Interviewer: A target tryptophan lies just where the binder's helix gives way to a loop. The target is HindIII, a bacterial type II restriction enzyme, and the binder is a 67-residue minibinder.

Target: MSRTAKNQKDFKVSNLSDWRGSENEYAVLVAPYFQYPQNKSQIYSKALEHNVCLMVWEHIALLLEYEVKETENYSLESLWNSSQMIARDSSLAFANRQDCFLRKIDRFVAKKLQMEEGIYEKELEKYKRFLVIRGKTEINYWKNQIELIKEYSQEQAIRELIAAKKLNEKIAVITSYIDKLKC

Starting binder: SRRRISSSKELLDFLKENALNYLFFFFIGPNGGVDILVVPLDDDDDDDDDEVVITVPPLFSELSSRR

Here is the predicted structure of the unmutated complex.
């Protein structure tokens, strides 16, 4: 089996660190909650290693809604540096799973929003419900696409199956490589 | 491709519309300026042409402190 696309987020964290460079700029990965692995994953250790802040959509949405900004008396630096702060303060056992890592991010976000825990959880739940609704809409869209496929003619079904498996693309890549090897 | 978003509300609306289908990589500069790399989820063909760069004015810093 070829390498899996599920490791793309791990490659992207390393690339994100390289793209940030050695300057004092910060890097943040924002992804839906369900895209962070529940079990141990290299994404958490790479985020700690490269000082990449990991967030879910709810976090960014709240910061944008409340227009949180740095002023002369208020710094966001500890949030952007949260992976470095977590690495100094926690063992890797606490920082290598989704629930442990994201719970620490929750503390940084709630602090910068200046919200009591109960209020923060309520606001966070608002955006979680929004994503549930969006998810249900996406599921319905794909169910409708399945019904459309059931109505394909045999010719259309074969054509779409060849395209979906990218068989012509796979042939072209190998053909090009072989052509470069021949004399 | 490149795109410019001019406000927090415009960015929030963009994120809401794309929350389930994309990863977002934020680069935050010292003045609070933000560049965002938008990457589709589940893109197995590794076609970088689907990536979008968004430039945003300072979202997380108040520029007036620079006077």
């Amino acid at each position: 089996m070829s390498r899996t696309a599920k490791n793309q987020k791990d490659f992207k964290v390393s690339n994100l660190s390289d793209w940030r460079g050695s300057e004092n700029e910060y890097a943040v990965l924002v992804a839906p909650y369900f895209q962070y692995p529940q079990n141990k994953s290299q994404i958490y250790s790479k985020a700690l290693e490269h000082n990449v802040c990991l967030m879910v959509w709810e976090h960014i949405a709240l910061l944008l809604e409340y227009e949180v900004k740095e002023t002369e008396n208020y710094s966001l630096e500890s949030l952007w540096n949260s992976s470095q702060m977590i690495a100094r303060d926690s063992s890797l056992a606490f920082a290598n799973r989704q629930d442990c890592f994201l719970r620490k991010i929750d503390r940084f976000v709630a602090k910068k929003l200046q919200m009591e825990e109960g209020i923060y959880e309520k606001e966070l739940e608002k955006y979680k419900r929004f994503l549930v609704i969006r998810g249900k809409t996406e599921i319905n869209y794909w169910k409708n696409q399945i019904e459309l496929i059931k109505e394909y003619s045999q010719e259309q079904a074969i054509r779409e199956l060849i395209a979906a498996k990218k068989l012509n693309e796979k042939i072209a890549v190998i053909t090009s490589y072989i052509d470069k090897l021949k004399c | 491709s490149r795109r410019r978003i001019s406000s927090s509300k415009e960015l929030l609306d963009f994120l809401k519309e794309n929350a389930l289908n994309y990863l977002f990589f934020f680069f935050i500069g010292p003045n609070g300026g933000v560049d965002i790399l938008v990457v589709p989820l589940d893109d197995d063909d590794d076609d970088d042409d689907d990536e979008v760069v968004i430039t945003v004015p300072p979202l997380f810093s108040e520029l007036s402190s620079r006077r």

How do they meet?

Designer: Every structure and outcome here is computed, with no experimental confirmation. That tryptophan is target W57. The binder's helix rests against it and target L64, the binder's second strand pairs with the target strand from Y26 to V30, and a late binder loop reaches target W80. Each design edits the best binder so far, which we call the parent.

Interviewer: Take A19W/F27W/I28H/D45W. Binder A19 touches target W57, F27 meets target L16, W19 and R20, I28 meets target Y26 and W80, and D45 grazes target K166.

Designer: By the model, this is far less likely to bind. The pose shifts: binder W27 takes over target Y26 and W80, while H28 hydrogen-bonds to target N24. The other new tryptophans find contacts, but binder L12 loses target L64 and E65. The added bulk may push the strand out of register.

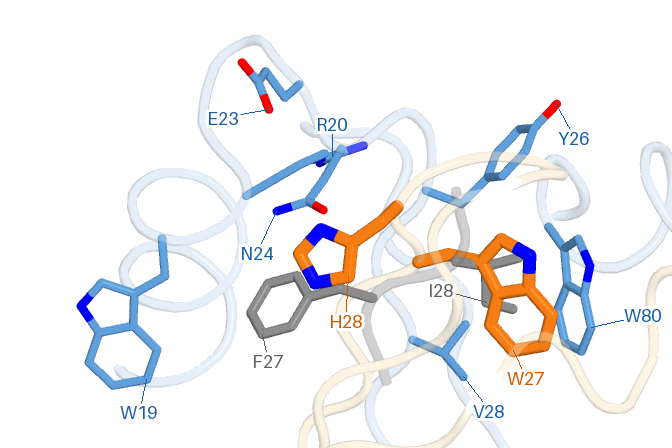
F27W/I28H near target W19, Y26 and W80, with old side chains gray, new ones orange and target residues blue. In every panel, a dashed line is a polar contact in that particular model; the discussion ignores those that don't recur across predictions.

Interviewer: What about L23S/F24E? Binder L23 rests on target A31, and F24 pairs its backbone with target V30.

Designer: The model makes binding less likely. Binder S23 hydrogen-bonds to target Q35, but E24 loses the backbone pairing. One polar contact probably cannot replace both the nonpolar packing and a link between the strands.

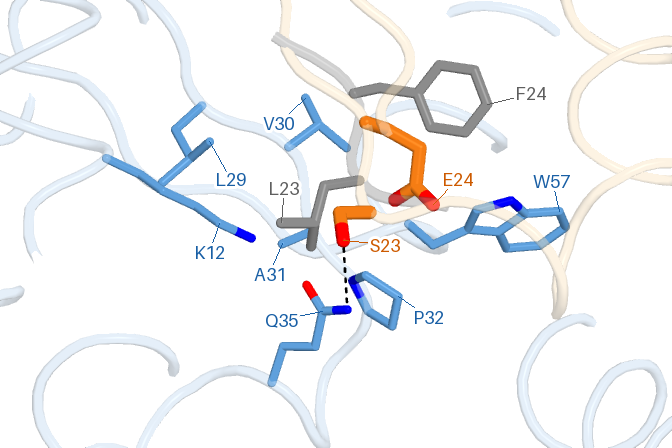
L23S/F24E beside target V30, A31 and Q35.

Interviewer: And L20A/F27M? Binder L20 touches target F34 and R134, and F27 lies against target L16, W19 and R20.

Designer: The predicted chance of binding is about the same, so the parent stays. Binder A20 only brushes the target, while M27 keeps the old partners and adds target N24 and A27. A flexible nonpolar chain seems able to replace that ring.

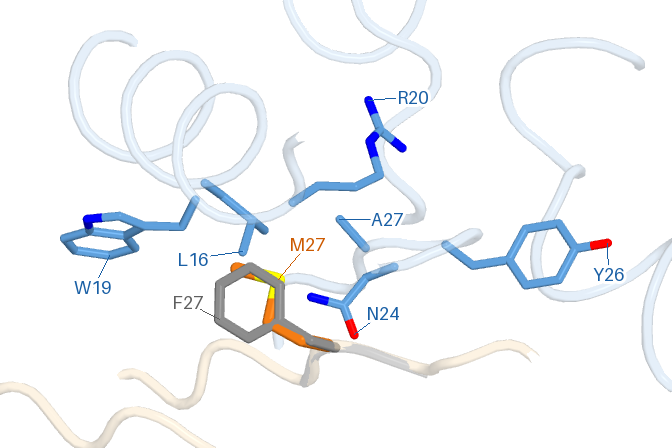
F27M among target L16, W19, R20 and N24.

Interviewer: Consider N21H/Y22I/F24Y/D43H. Binder N21 grazes target E138, Y22 grazes target P32, F24 pairs with target V30, and D43 has no regular partner.

Designer: It is less likely to bind, according to the model. Yet binder H21 hydrogen-bonds to target E138 and Y24 adds packing against target V30, while I22 and H43 remain peripheral. These contacts don't explain the decline.

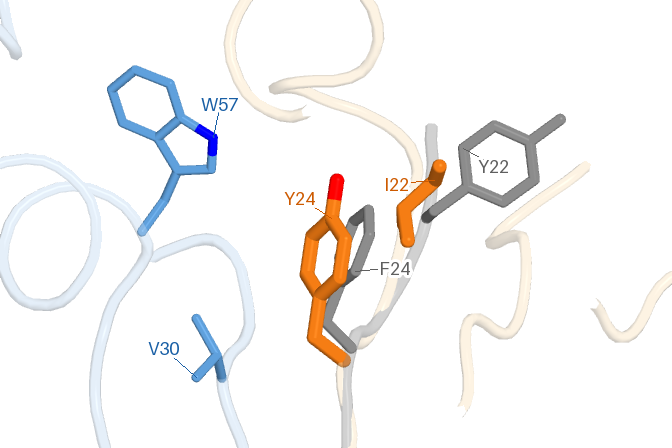
F24Y/Y22I with target V30 and W57.

Interviewer: How does L11Y/N18Y/F25Q/F60H fare? Binder L11 touches target L64, N18 has no lasting contact, F25 meets target L16 and L29, and F60 sits among target L64, L76 and W80.

Designer: Binding becomes far less likely, and the model cannot place the binder reliably. Making two nonpolar contacts more polar could be responsible, though the four edits cannot be separated.

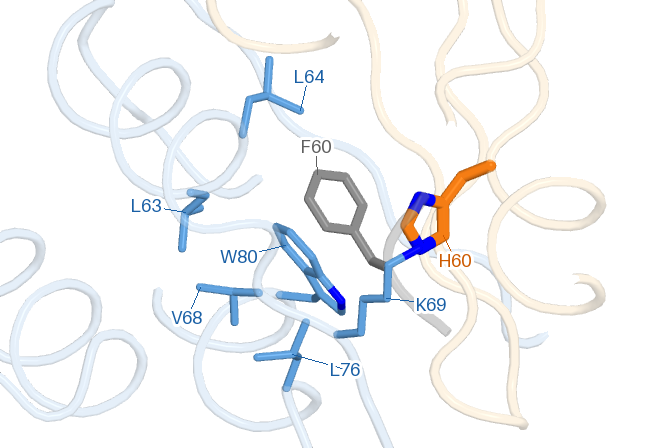
F60H laid onto the parent's pose, near target L64, L76 and W80.

Interviewer: What of Y22M/L23F? Binder Y22 skims target P32, and L23 contacts target A31.

Designer: The model finds it less likely to bind. Binder M22 remains marginal, while F23 spreads across target K9, L29 and A31. The ring reaches further, but may be too bulky for this end of the strand.

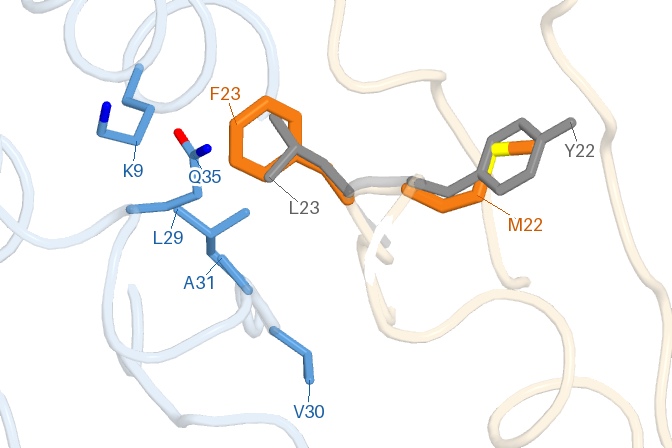
L23F/Y22M near target K9, L29 and A31.

Interviewer: Now S8T/F24D/F26Y/F60W. Binder S8 grazes target L64 and E67, and F24 pairs with target V30. Binder F26 covers target V28, V30 and I60, and F60 meets target L64, L76 and W80.

Designer: This is predicted to be far less likely to bind. No dependable pose emerges, so the new contacts are unknown. Extra polarity on the strand or a larger ring in the loop might fit these nonpolar surfaces poorly.

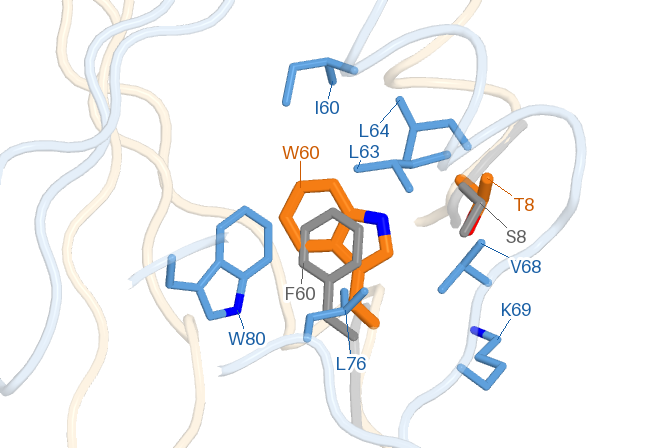
F60W/S8T with target L64, L76 and W80.

Interviewer: And S8A/F27L/G29K/D48P? Binder S8 skims target L64 and E67, F27 meets target L16, W19 and R20, G29 grazes target E25, and D48 has no regular partner.

Designer: By the model, it is more likely to bind, and all four edits enter the new parent. Binder L27 keeps the ring's partners and adds target N24, while F60 gains target L63. Binder A8 and K29 touch only lightly, and P48 stays free. Leucine may fit the target helix better, but its contribution isn't isolated.

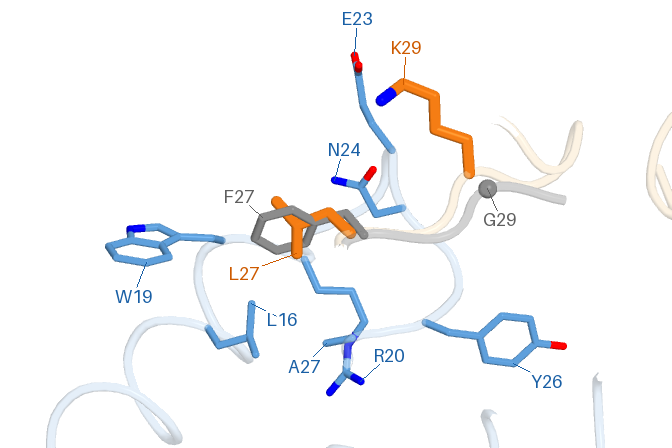
F27L/G29K beside target W19, R20, E23 and N24.

Interviewer: Take A19S/L23F/F24L/F26L. Binder A19 touches target W57, L23 touches target A31, F24 pairs with target V30, and F26 covers target V28, V30 and I60.

Designer: Against the new parent, modelled binding is less likely. Binder S19 keeps its partner, and F23 and L24 add packing, but L26 loses target V30 and I60. Leucine may be too small to bridge the target's strand and helix, though L23F also appears in an earlier setback.

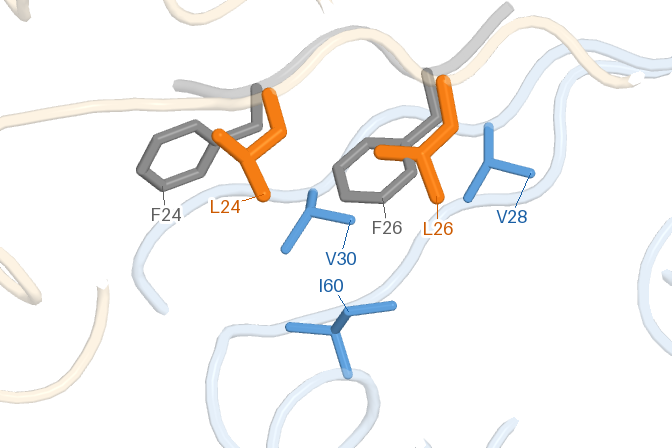
F26L/F24L against target V28, V30 and I60.

Interviewer: What about A19E/F25N/F26T/L37V? Binder A19 and F26 have those same partners, F25 touches target K12, L16, W19 and L29, and L37 meets target W19.

Designer: The model rates it far less likely to bind and settles on no trustworthy arrangement. Stripping large nonpolar side chains from both faces of the strand plausibly removes too much packing.

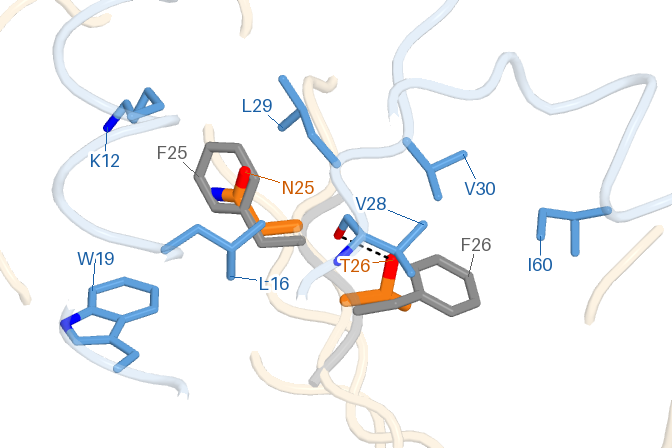
F26T/F25N with target L16, W19, V28 and I60.

Interviewer: And L15E/L27F? Binder L15 lies on target W57 and I60, and L27 on target L16, W19, R20 and N24.

Designer: Binding is less likely in the prediction. Binder E15 keeps target W57 but loses I60, and the parent's salt bridge from binder E17 to target R134 disappears. The restored ring keeps its neighbors and adds target A27. A charge probably suits this nonpolar patch poorly, although undoing F27L may also matter.

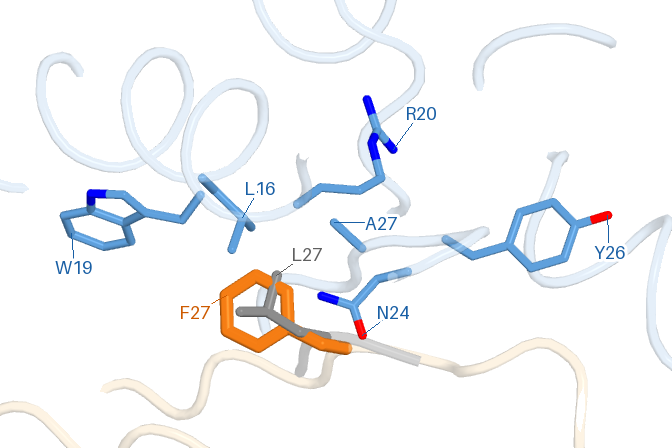
L27F among target L16, W19, R20 and A27.

Interviewer: Consider L15F/F25I/L59Y/R66H. Binder L15 meets target W57 and I60, F25 meets target K12, L16, W19 and L29, L59 has a backbone hydrogen bond to target K69, and R66 has no stable contact.

Designer: The model sees it as about equally likely to bind, so the parent stands. Binder F15 touches target I60 and L64, I25 retains target L16 and W19, Y59 meets target L64 and K69, and H66 is marginal. These sites seem to accept some variety in nonpolar shape.

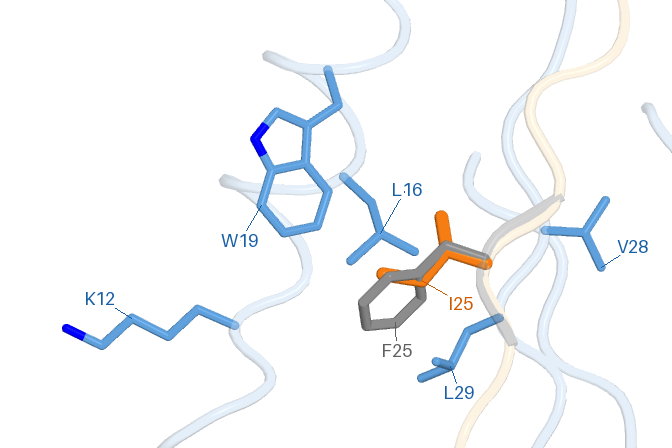
F25I near target K12, L16, W19 and L29.

Interviewer: How about F25A/L41K? Binder F25 has the partners just named, and L41 rests on target Q35.

Designer: Its modelled likelihood of binding hardly moves. Binder A25 still touches target L16 and W19, K41 only skims the surface, and L63 gains target T71 and E72. The ring at binder position 25 appears dispensable, unless other changes offset its loss.

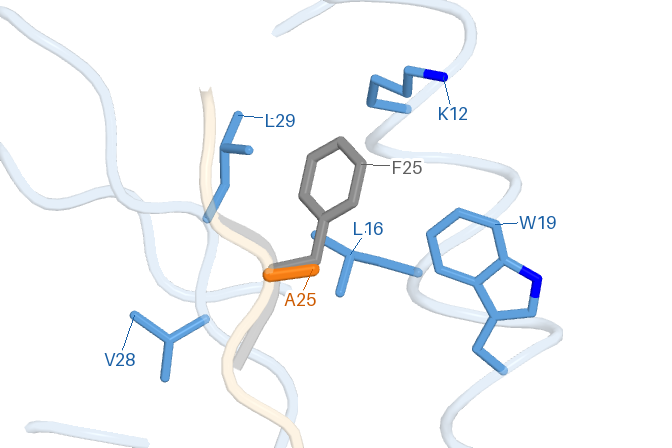
F25A beside target L16, W19 and L29.

Interviewer: What of L11T/D44Q? Binder L11 touches target L64, and D44 lacks a consistent partner.

Designer: It is about as likely to bind as the parent, by the model. Binder T11 still reaches target L64, and Q44 remains free. Threonine's methyl group may supply enough contact there.

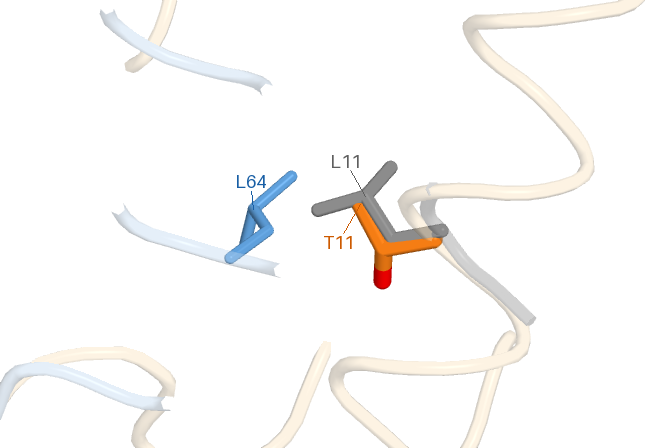
L11T next to target L64.

Interviewer: Now L20M/F26Y. In this parent, binder L20 touches target E138, and F26 covers target V28, V30 and I60.

Designer: The model judges binding less likely. Binder M20 moves to target L131, R134 and G135, and binder E17 loses its salt bridge. Binder Y26 keeps the ring's contacts, but its hydroxyl may be costly to bury among nonpolar groups. Either edit could contribute.

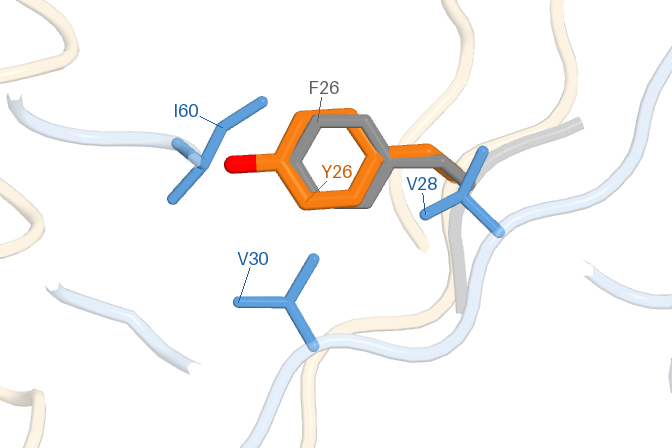
F26Y against target V28, V30 and I60.

Interviewer: And F26D/D44W? Besides that packing, binder F26 pairs its backbone with target V28, while D44 is unengaged.

Designer: This one is far less likely to bind, the model says. Binder D26 leaves its partners for target W19, and W44 merely grazes target Q8. Binder L23 now pairs with target V30, suggesting that the strand slips to keep a charge out of the nonpolar patch.

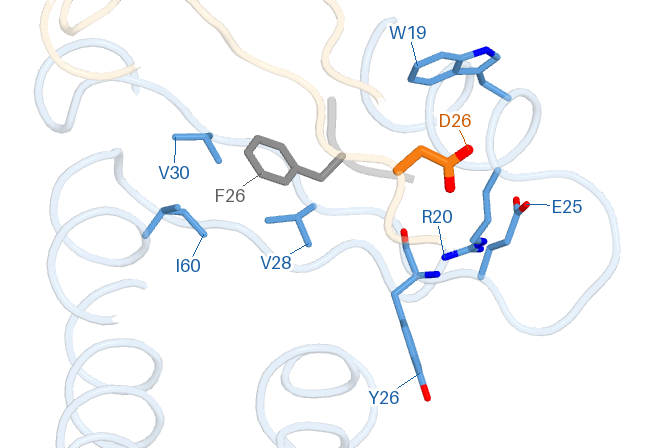
F26D with target W19, V28, V30 and I60.

Interviewer: Take F24L/L63E. Binder F24 pairs with target V30, and L63 brushes target E70 and E72.

Designer: Predicted binding is essentially unchanged, and the parent remains. Binder L24 preserves the pairing, while E63 has no lasting contact. The backbone at binder position 24 seems to matter more than the ring.

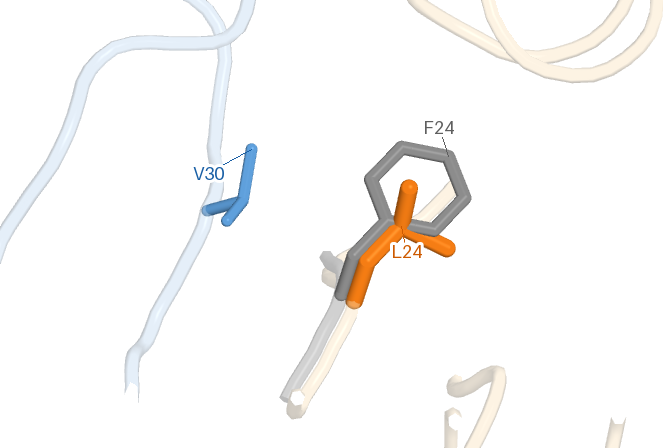
F24L beside target V30.

Interviewer: What about L23V/L59V? Binder L23 touches target A31, and L59 has its backbone hydrogen bond to target K69.

Designer: The model makes it more likely to bind, so both edits are kept. Binder V23 meets target L29 and A31, and V59 meets target L64. Binder L63 settles against target E70, T71 and E72, though F60 loses target L76. Valine's preference for strands may help, as may the repacked loop, but neither edit is assessed alone.

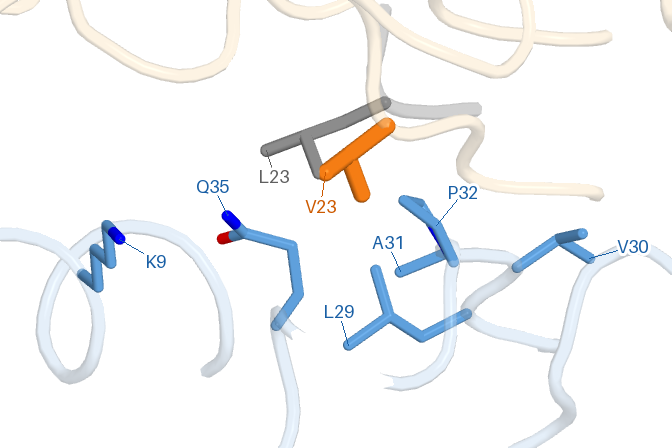
L23V near target L29, V30 and A31.

Interviewer: Which design comes out best overall?

Designer: The one carrying S8A/L23V/F27L/G29K/D48P/L59V. By the model, it is more likely to bind than the start, and its interface is predicted with confidence.

Final binder: SRRRISSAKELLDFLKENALNYVFFFLIKPNGGVDILVVPLDDDDDDPDDEVVITVPPVFSELSSRR

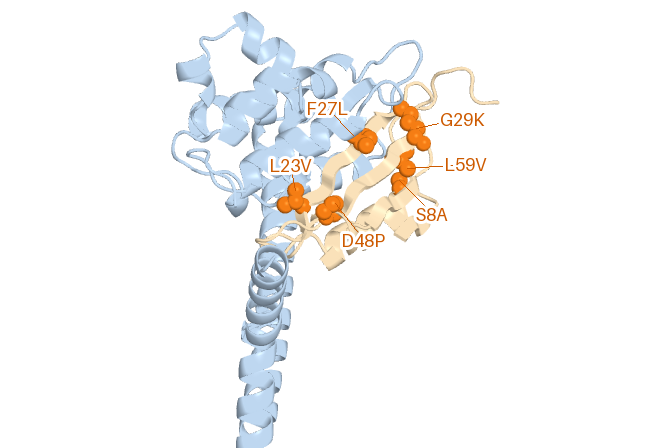
The final complex, with the target pale blue, the binder pale orange and side chains that differ from the start as orange spheres.

Interviewer: So what does this target want from a binder?

Designer: The predictions favor a strand held in register, with binder positions 24, 26 and 28 pairing to target V30, V28 and Y26. They favor phenylalanine at binder position 26, bridging to target I60: every design replacing it does worse, though always with other edits present. Along that strand, the preferred designs have valine at 23 and leucine at 27, while 24 accepts leucine and 25 accepts smaller nonpolar residues.

Around the strand, they favor nonpolar side chains at binder positions 12 and 15, against the target helix bearing W57, I60 and L64, and binder F60 beside target W80, with valine at 59. They argue against charge at binder positions 15, 24 and 26, a bulky ring at 23, and edits that gain contacts at the expense of the strand's pairing.